Designing a minibinder for a Salinibacter ruber nucleotidyltransferase domain-containing protein

Target sequence: MTVSATNRSKTPPDTSQFARRIIKRLRGIGVRKIILFGSQVWGEPHSDSDLDVLVVLGDSEDPRTSAEKAALYRRVSRPLRDLQREWPLDLLVHSEGMHRNFRARDSAFVRKVLDEGKVIYDASD

Starting binder: MSKEIEKKYKDYDDEALKQAILQLQYDLQDALKGKGNLSKEELKEKFEKFKEVKKMYKERTGIDLVPKGFEKEVEEFLQ

The predicted pose of the binder on its target:
């Protein structure tokens, strides 16, 4: 018996399963921490907006030039490129120093990411 | 201009907006050099986001973060 659910619902990917794929793709590049944030975490369950991902790299020097900042970003974005087709990603990529500065900023954005974001990977765990 | 883009980024502080703009620029630069594997439609979406977030940043700070020559180059690539 086949019951036709004729609504054309697009169910967002399972964030837990997709998170595991992100972690797998980033093996070996020195990730210290990965935090999911944004609307998919903060409670718009039927929004198909991008998945917001903060990645902290643990073994990189803090970038000082535009080229170094681009290289830091590409170190994370390039391994994840294939996943963009399944669920578009918005990345923020930090060195440890950048993340220390981020944590020190007195802003509602920082507090929301740190307090309400979902840590999916932490090398110190 | 999309209200969804504005809603997403309205809560970003100025430094996070700046970083988002620069990272979108890096993705678009890769596409211009033939290094990306995103479709032109996906790149058009990134470009619209880039333009909107850059506009938001300028409204908050007064700073034009990326020169307009880059935008014209991307427009030509995507046309």
């Amino acid at each position: 018996m086949t019951v036709s659910a004729t609504n054309r619902s697009k169910t967002p990917p399972d964030t837990s399963q997709f998170a595991r794929r992100i972690i797998k793709r980033l093996r070996g590049i020195g990730v210290r921490k990965i935090i999911l944030f944004g609307s998919q975490v903060w409670g718009e369950p039927h929004s198909d907006s991008d998945l917001d991902v903060l990645v902290v790299l643990g073994d990189s020097e803090d970038p000082r030039t535009s080229a170094e900042k681009a290289a830091l970003y590409r170190r994370v974005s390039r391994p994840l490129r294939d996943l963009q087709r399944e669920w578009p990603l918005d990345l923020l990529v930090h060195s440890e120093g950048m993340h220390r500065n981020f944590r020190a900023r007195d802003s509602a954005f920082v507090r929301k990411v740190l307090d309400e974001g979902k840590v999916i990977y932490d090398a110190s765990d | 201009m999309s209200k969804e883009i504005e809603k997403k980024y309205k809560d970003y502080d100025d430094e996070a907006l700046k970083q988002a703009i620069l990272q979108l620029q890096y993705d678009l630069q890769d596409a211009l050099k033939g290094k990306g594997n995103l479709s032109k439609e996906e790149l058009k979406e990134k470009f619209e986001k880039f333009k909107e977030v850059k506009k938001m940043y300028k409204e908050r700070t007064g700073i034009d973060l990326v020169p307009k020559g880059f935008e014209k180059e991307v427009e030509e690539f995507l046309q």

All structures and binding outcomes here are predictions, with no laboratory measurement behind them.

1. How does A20->R + K49->M compare with its parent, the starting binder? It ranks about the same, so the parent stays. In binder helix 2, A20 only grazes target L92, whereas R20 forms a salt bridge with target D90. In helix 3, M49 gives up the lysine's salt bridges to target D50 and D90, and binder Q23 loses its hydrogen bonds to the target backbone. Gains and losses may cancel.

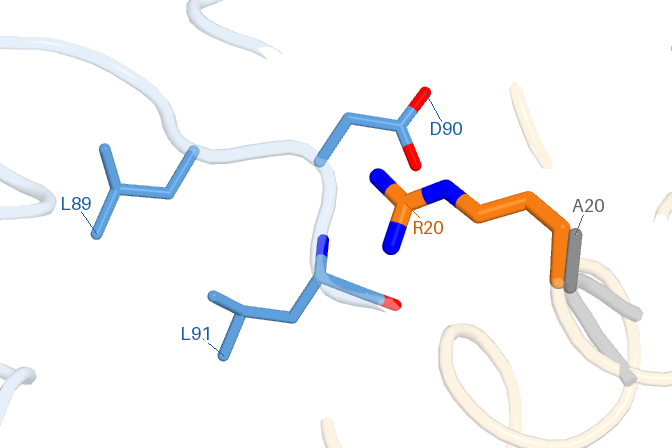
A20->R near target L89, D90 and L91, with the old side chain gray, the new one orange and target residues blue. Throughout, dashed lines are the polar contacts of just the one model drawn; the text counts only contacts that most of the models share.

2. What does D13->T + Q23->M do? The modelled interaction gets much weaker, and the parent is kept. Binder loop residue D13 pairs with target R105, hydrogen-bonds to S107 and rests against F109; uncharged T13 only brushes them. In helix 2, M23 lies against target Y73, L92 and V93 but cannot make glutamine's hydrogen bonds to the L91 and V93 backbone. Binder Y12 also loses its hold on target F37 and D52.

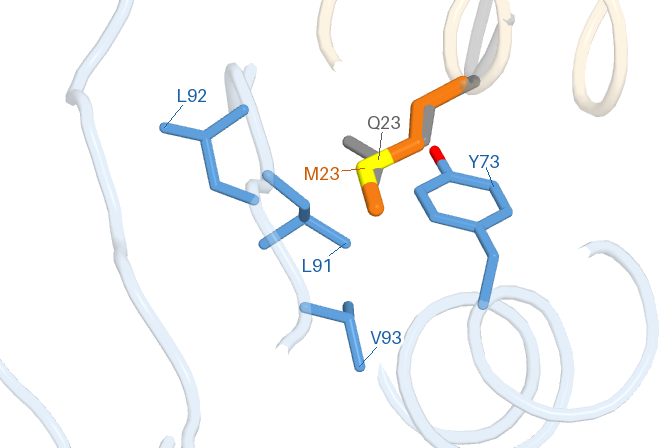
Q23->M beside target Y73, L91, L92 and V93.

3. How does D13->L + L38->F fare? It ranks far lower and is dropped. The mutant cannot be placed reliably on the target, so its contacts are unknown. Binder loop residue L38 hardly reaches target Q84 in the parent, so the likelier cost is at 13, where leucine offers neither a charge for target R105 nor a hydrogen bond for S107.

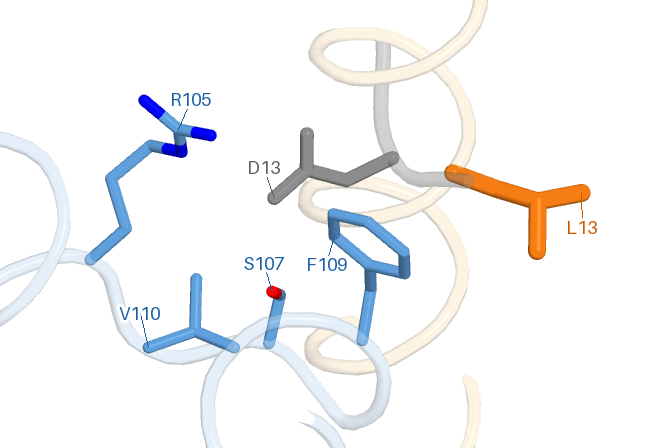
D13->L overlaid on the parent's pose, with target R105, S107, F109 and V110.

4. What about Y12->L + D13->L? This is a far poorer predicted binder, with no dependable binding arrangement, and the parent stays. Binder Y12 normally sets its ring against target F37 and F109 and hydrogen-bonds to D52. Two leucines strip the polar groups from this stretch of loop, though their separate effects are unknown.

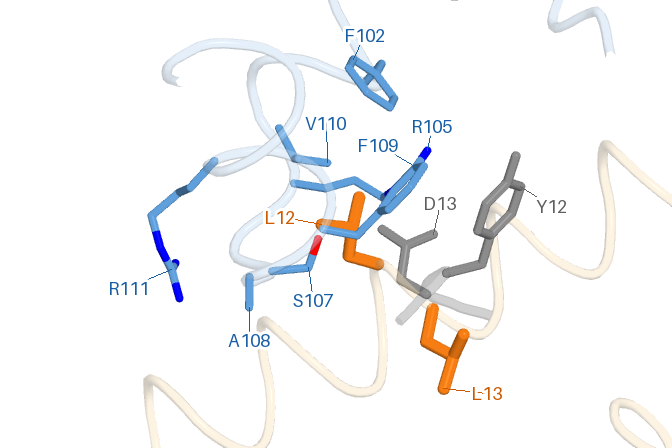
Y12->L + D13->L overlaid on the parent's pose, with target residues including R105, S107 and F109.

5. Where does Q23->Y + K49->R rank? It comes out about level and is not carried forward. Binder Y23 loses the hydrogen bond to the target L91 backbone, but keeps the one to V93 and spreads across Y73, L91, L92 and V93. Binder R49 pairs with target D50 but no longer D90. Broader packing may offset the missing polar contacts.

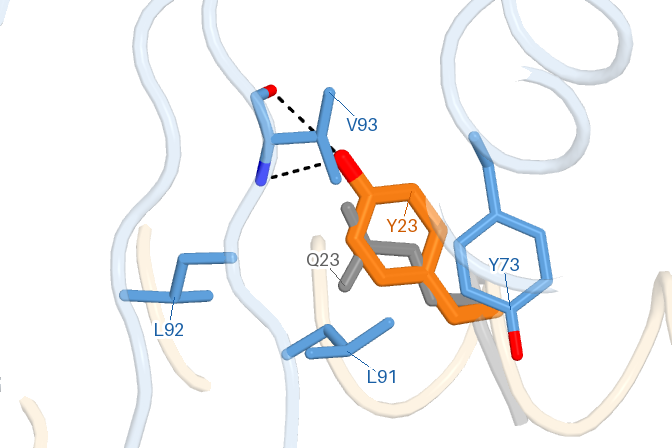
Q23->Y among target Y73, L91, L92 and V93.

6. What follows from Y9->T + K49->M? The modelled interaction becomes much weaker, with no trustworthy placement, and the parent remains. Binder Y9, in helix 1, hydrogen-bonds to target D90, which the shorter threonine may not reach. K49->M is tolerated in mutant 1, where R20 supplies another partner for D90, so the cause could be Y9->T alone or the loss of both links to that aspartate.

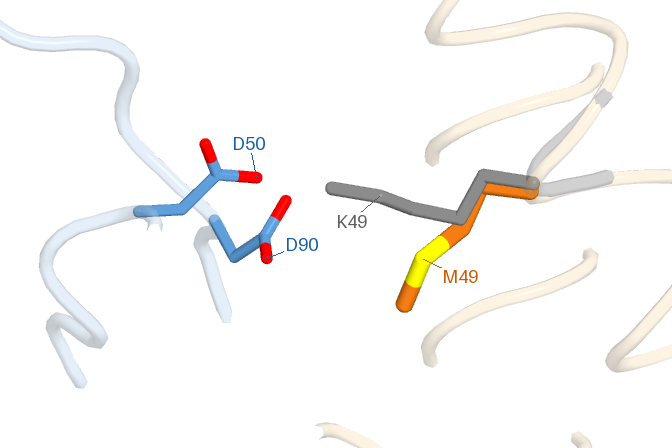
K49->M overlaid on the parent's pose, with target D50 and D90.

7. How does D11->F + A16->D compare? Its rank is essentially unchanged, so the parent stands. Binder loop position 11 only skims target F109 with either side chain. In helix 2, D16 keeps alanine's contact with target F109, reaches F102 and adds a salt bridge to R105. Binder Y12, however, lets go of target F37 and D52, which may cancel the gain.

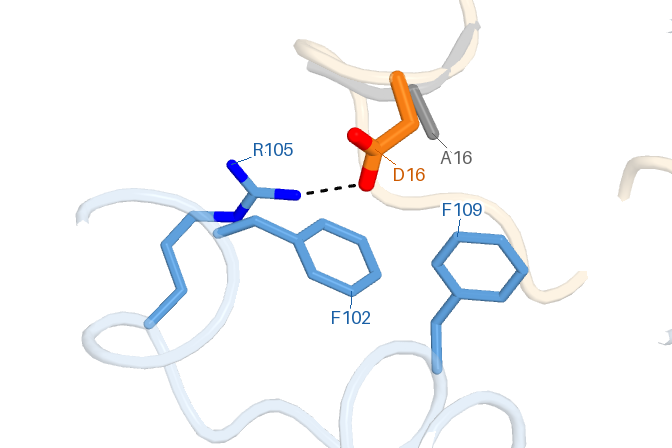
A16->D near target F102, R105 and F109.

8. What happens with D13->L + A16->P? It ranks far below the parent and is discarded, with its position on the target uncertain. Besides losing the aspartate that pairs with target R105, the binder gains a proline where A16 meets target F109, possibly distorting helix 2. Other D13->L mutants fare as badly, so the proline's share is unclear.

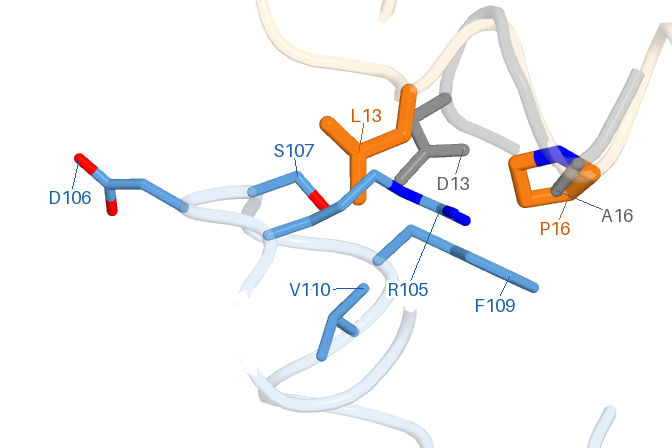
D13->L + A16->P overlaid on the parent's pose, with target R105, D106, S107, F109 and V110.

9. How does D13->I + Y26->W perform? It is a much poorer predicted binder, without a reliable modelled arrangement, and the parent is retained. Like leucine, binder I13 cannot pair with target R105. Binder Y26, in helix 2, lies along target helix residues K69, A70 and Y73. Tryptophan might crowd them, but the mutation at 13 could be explanation enough.

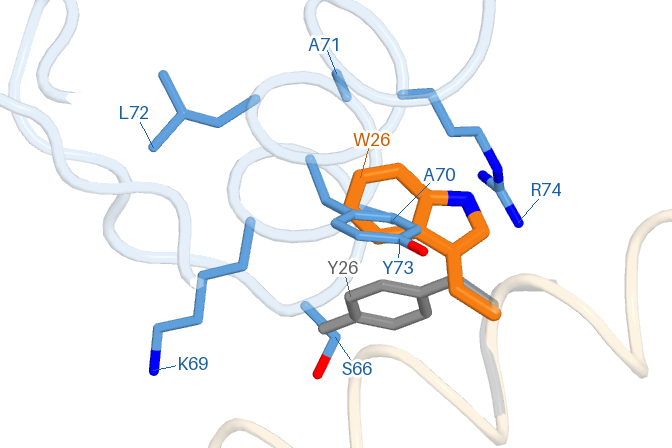
Y26->W overlaid on the parent's pose, with target residues including K69, A70, Y73 and R74.

10. What is the effect of Q19->P + D30->S, both in binder helix 2? The modelled interaction gets far weaker, and neither is kept. Binder P19 still meets target L92 but lacks glutamine's hydrogen bonds to H94 and the V93 backbone, and may bend the helix. Binder S30 merely grazes target R74, forfeiting aspartate's salt bridges to R74, R78 and R81. Binder Y12 also slips from target F37 and D52.

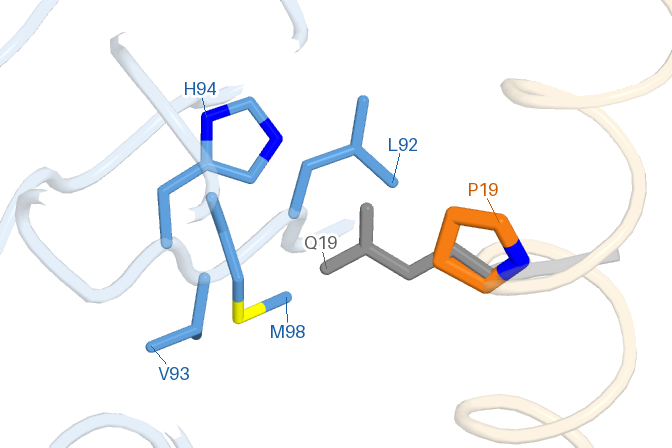
Q19->P beside target L92, V93, H94 and M98.

11. Where does Q19->Y + L38->F land? It ranks roughly even with the parent, which stays. Binder Y19 trades the contacts with target L92, V93 and H94 for one with M98, F38 settles against target R81, and binder Q23 loses its backbone hydrogen bonds. Q19's hydrogen bonds thus seem replaceable, which points to proline itself or D30->S in mutant 10.

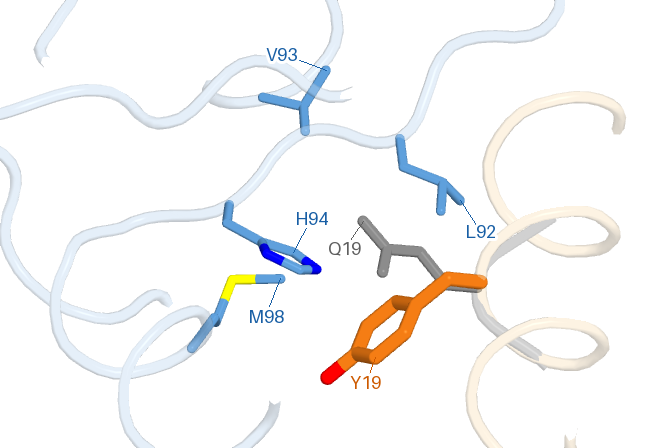
Q19->Y with target L92, V93, H94 and M98.

12. How does D13->N + K49->R turn out? It ranks lower and is set aside. Binder N13 keeps the hydrogen bond to target S107 and the contact with F109 but loses the R105 salt bridge, while R49 again pairs only with target D50. Since K49->R is tolerated in mutant 5, the missing charge at 13 is the likelier cause. Asparagine's preserved contacts may explain why the drop is smaller than with threonine, leucine or isoleucine.

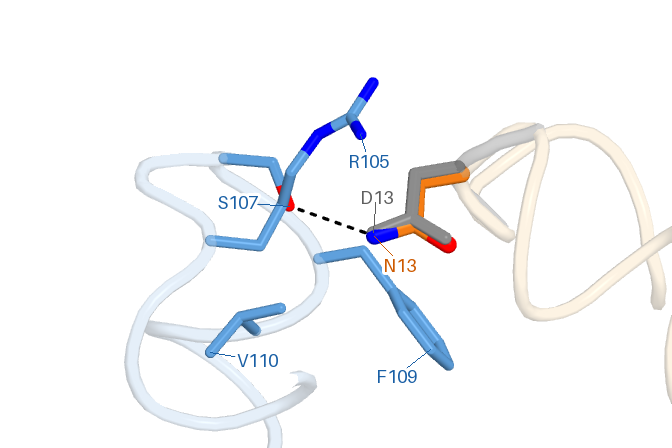
D13->N near target R105, S107, F109 and V110.

13. What does Y26->T + K46->H bring? It is a better predicted binder and becomes the parent. The smaller binder T26 leaves target K69, keeps A70 and Y73, and meets R74. In helix 3, K46 only brushes target Q84, and H46 is similarly distant from R81 and Q84. Elsewhere, binder D27 gains a salt bridge and N37 a hydrogen bond to target R81, while binder Y12 reaches target L92. Less bulk at 26 may let the helix seat better, though neither mutation is tested alone.

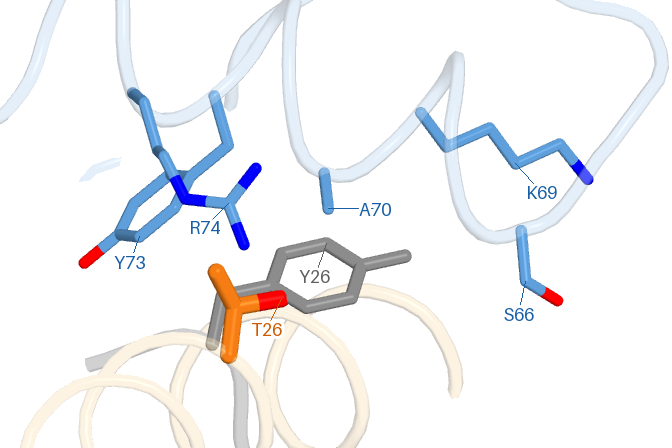
Y26->T against target S66, K69, A70, Y73 and R74.

14. How does A16->F + D30->E compare with this parent? The modelled interaction gets weaker, so the parent holds. Binder F16 extends alanine's contact with target F109 to F37 and L92, and the longer E30 keeps the salt bridges to target R74 and R78. Yet binder Y12 loses target L92, Q19 its hydrogen bond to target H94, and Q23 its bond to the target V93 backbone. The added bulk may displace these neighbors.

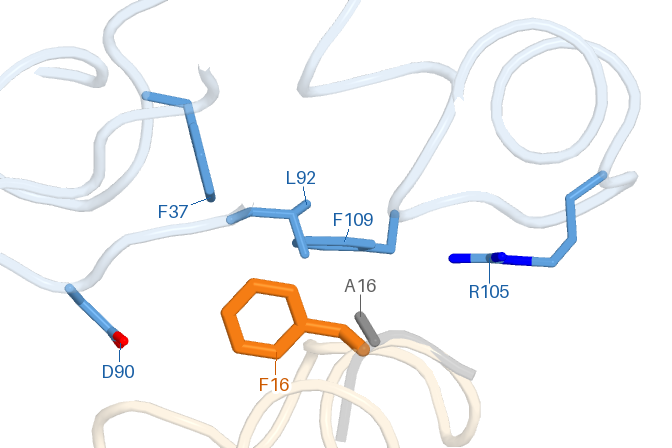
A16->F among target F37, D90, L92, R105 and F109.

15. What comes of K8->H + N37->D? It ranks higher and takes over as parent. In binder helix 1, H8 replaces lysine's salt bridges to target D52 and D90 with hydrogen bonds and rests against D50. Binder loop residue D37 turns asparagine's hydrogen bond with target R81 into salt bridges with R78 and R81, keeping its backbone's hydrogen bond to R85. An acid plausibly suits these arginines, but either mutation could contribute.

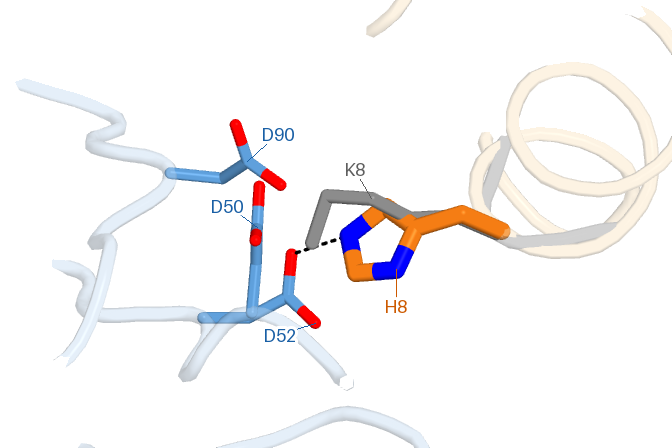
K8->H near target D50, D52 and D90.

16. How does H8->E + Q23->E do? It ranks far lower, cannot be positioned with confidence, and leaves the parent in place. Binder E8 would put a negative charge among target D50, D52 and D90, probably causing repulsion. Binder E23 would lack glutamine's hydrogen-bond donor and could bury a charge beside target Y73, L91 and V93.

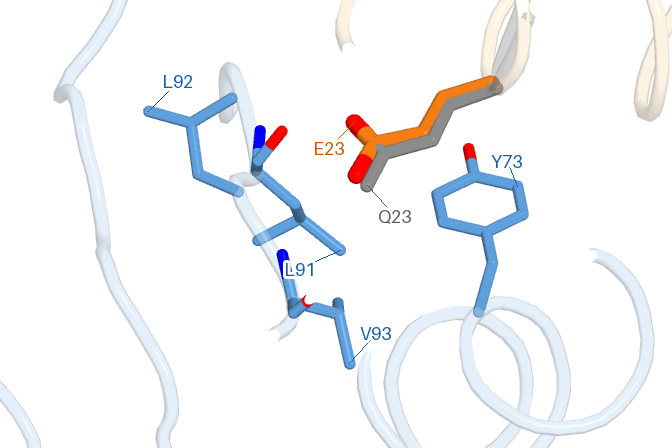
Q23->E overlaid on the parent's pose, with target Y73, L91, L92 and V93.

The best design is mutant 15, which carries K8->H + Y26->T + N37->D + K46->H and ranks higher than the starting binder, with a confidently modelled interface.

Final binder: MSKEIEKHYKDYDDEALKQAILQLQTDLQDALKGKGDLSKEELKEHFEKFKEVKKMYKERTGIDLVPKGFEKEVEEFLQ

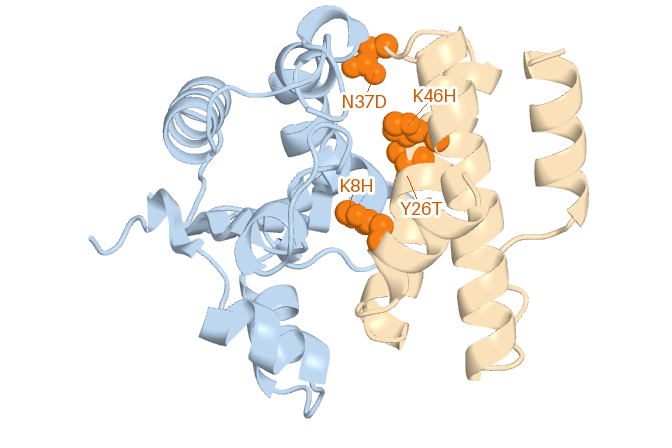
The final complex, with the target pale blue, the binder pale orange and side chains that differ from the start as orange spheres.

The predictions favor a binder that complements the target's charged patches. Acidic target D50, D52 and D90 suit hydrogen-bond donors or positive charges, supplied by binder H8, Y9, Y12 and K49. Target R74, R78, R81 and R85 suit acids, supplied by binder D27, D30, D37 and E42. The most consistent preference is for binder D13 facing target R105 and S107, since every mutant replacing it ranks lower, although each carries a second mutation.

Between these patches, the predictions favor a close fit without excess bulk. The ring of binder Y12 covers target F37, L92 and F109, with small A16 alongside and compact T26 against target A70, Y73 and R74. Binder Q19 and Q23 hydrogen-bond to the target strand from L91 to H94, though tyrosine is tolerated at either position. The choices to avoid are an uncharged residue at binder 13 and, less certainly because their effects are not isolated, proline in helix 2, phenylalanine at 16, acids at 8 or 23, and removal of Y9 or the charge at 30.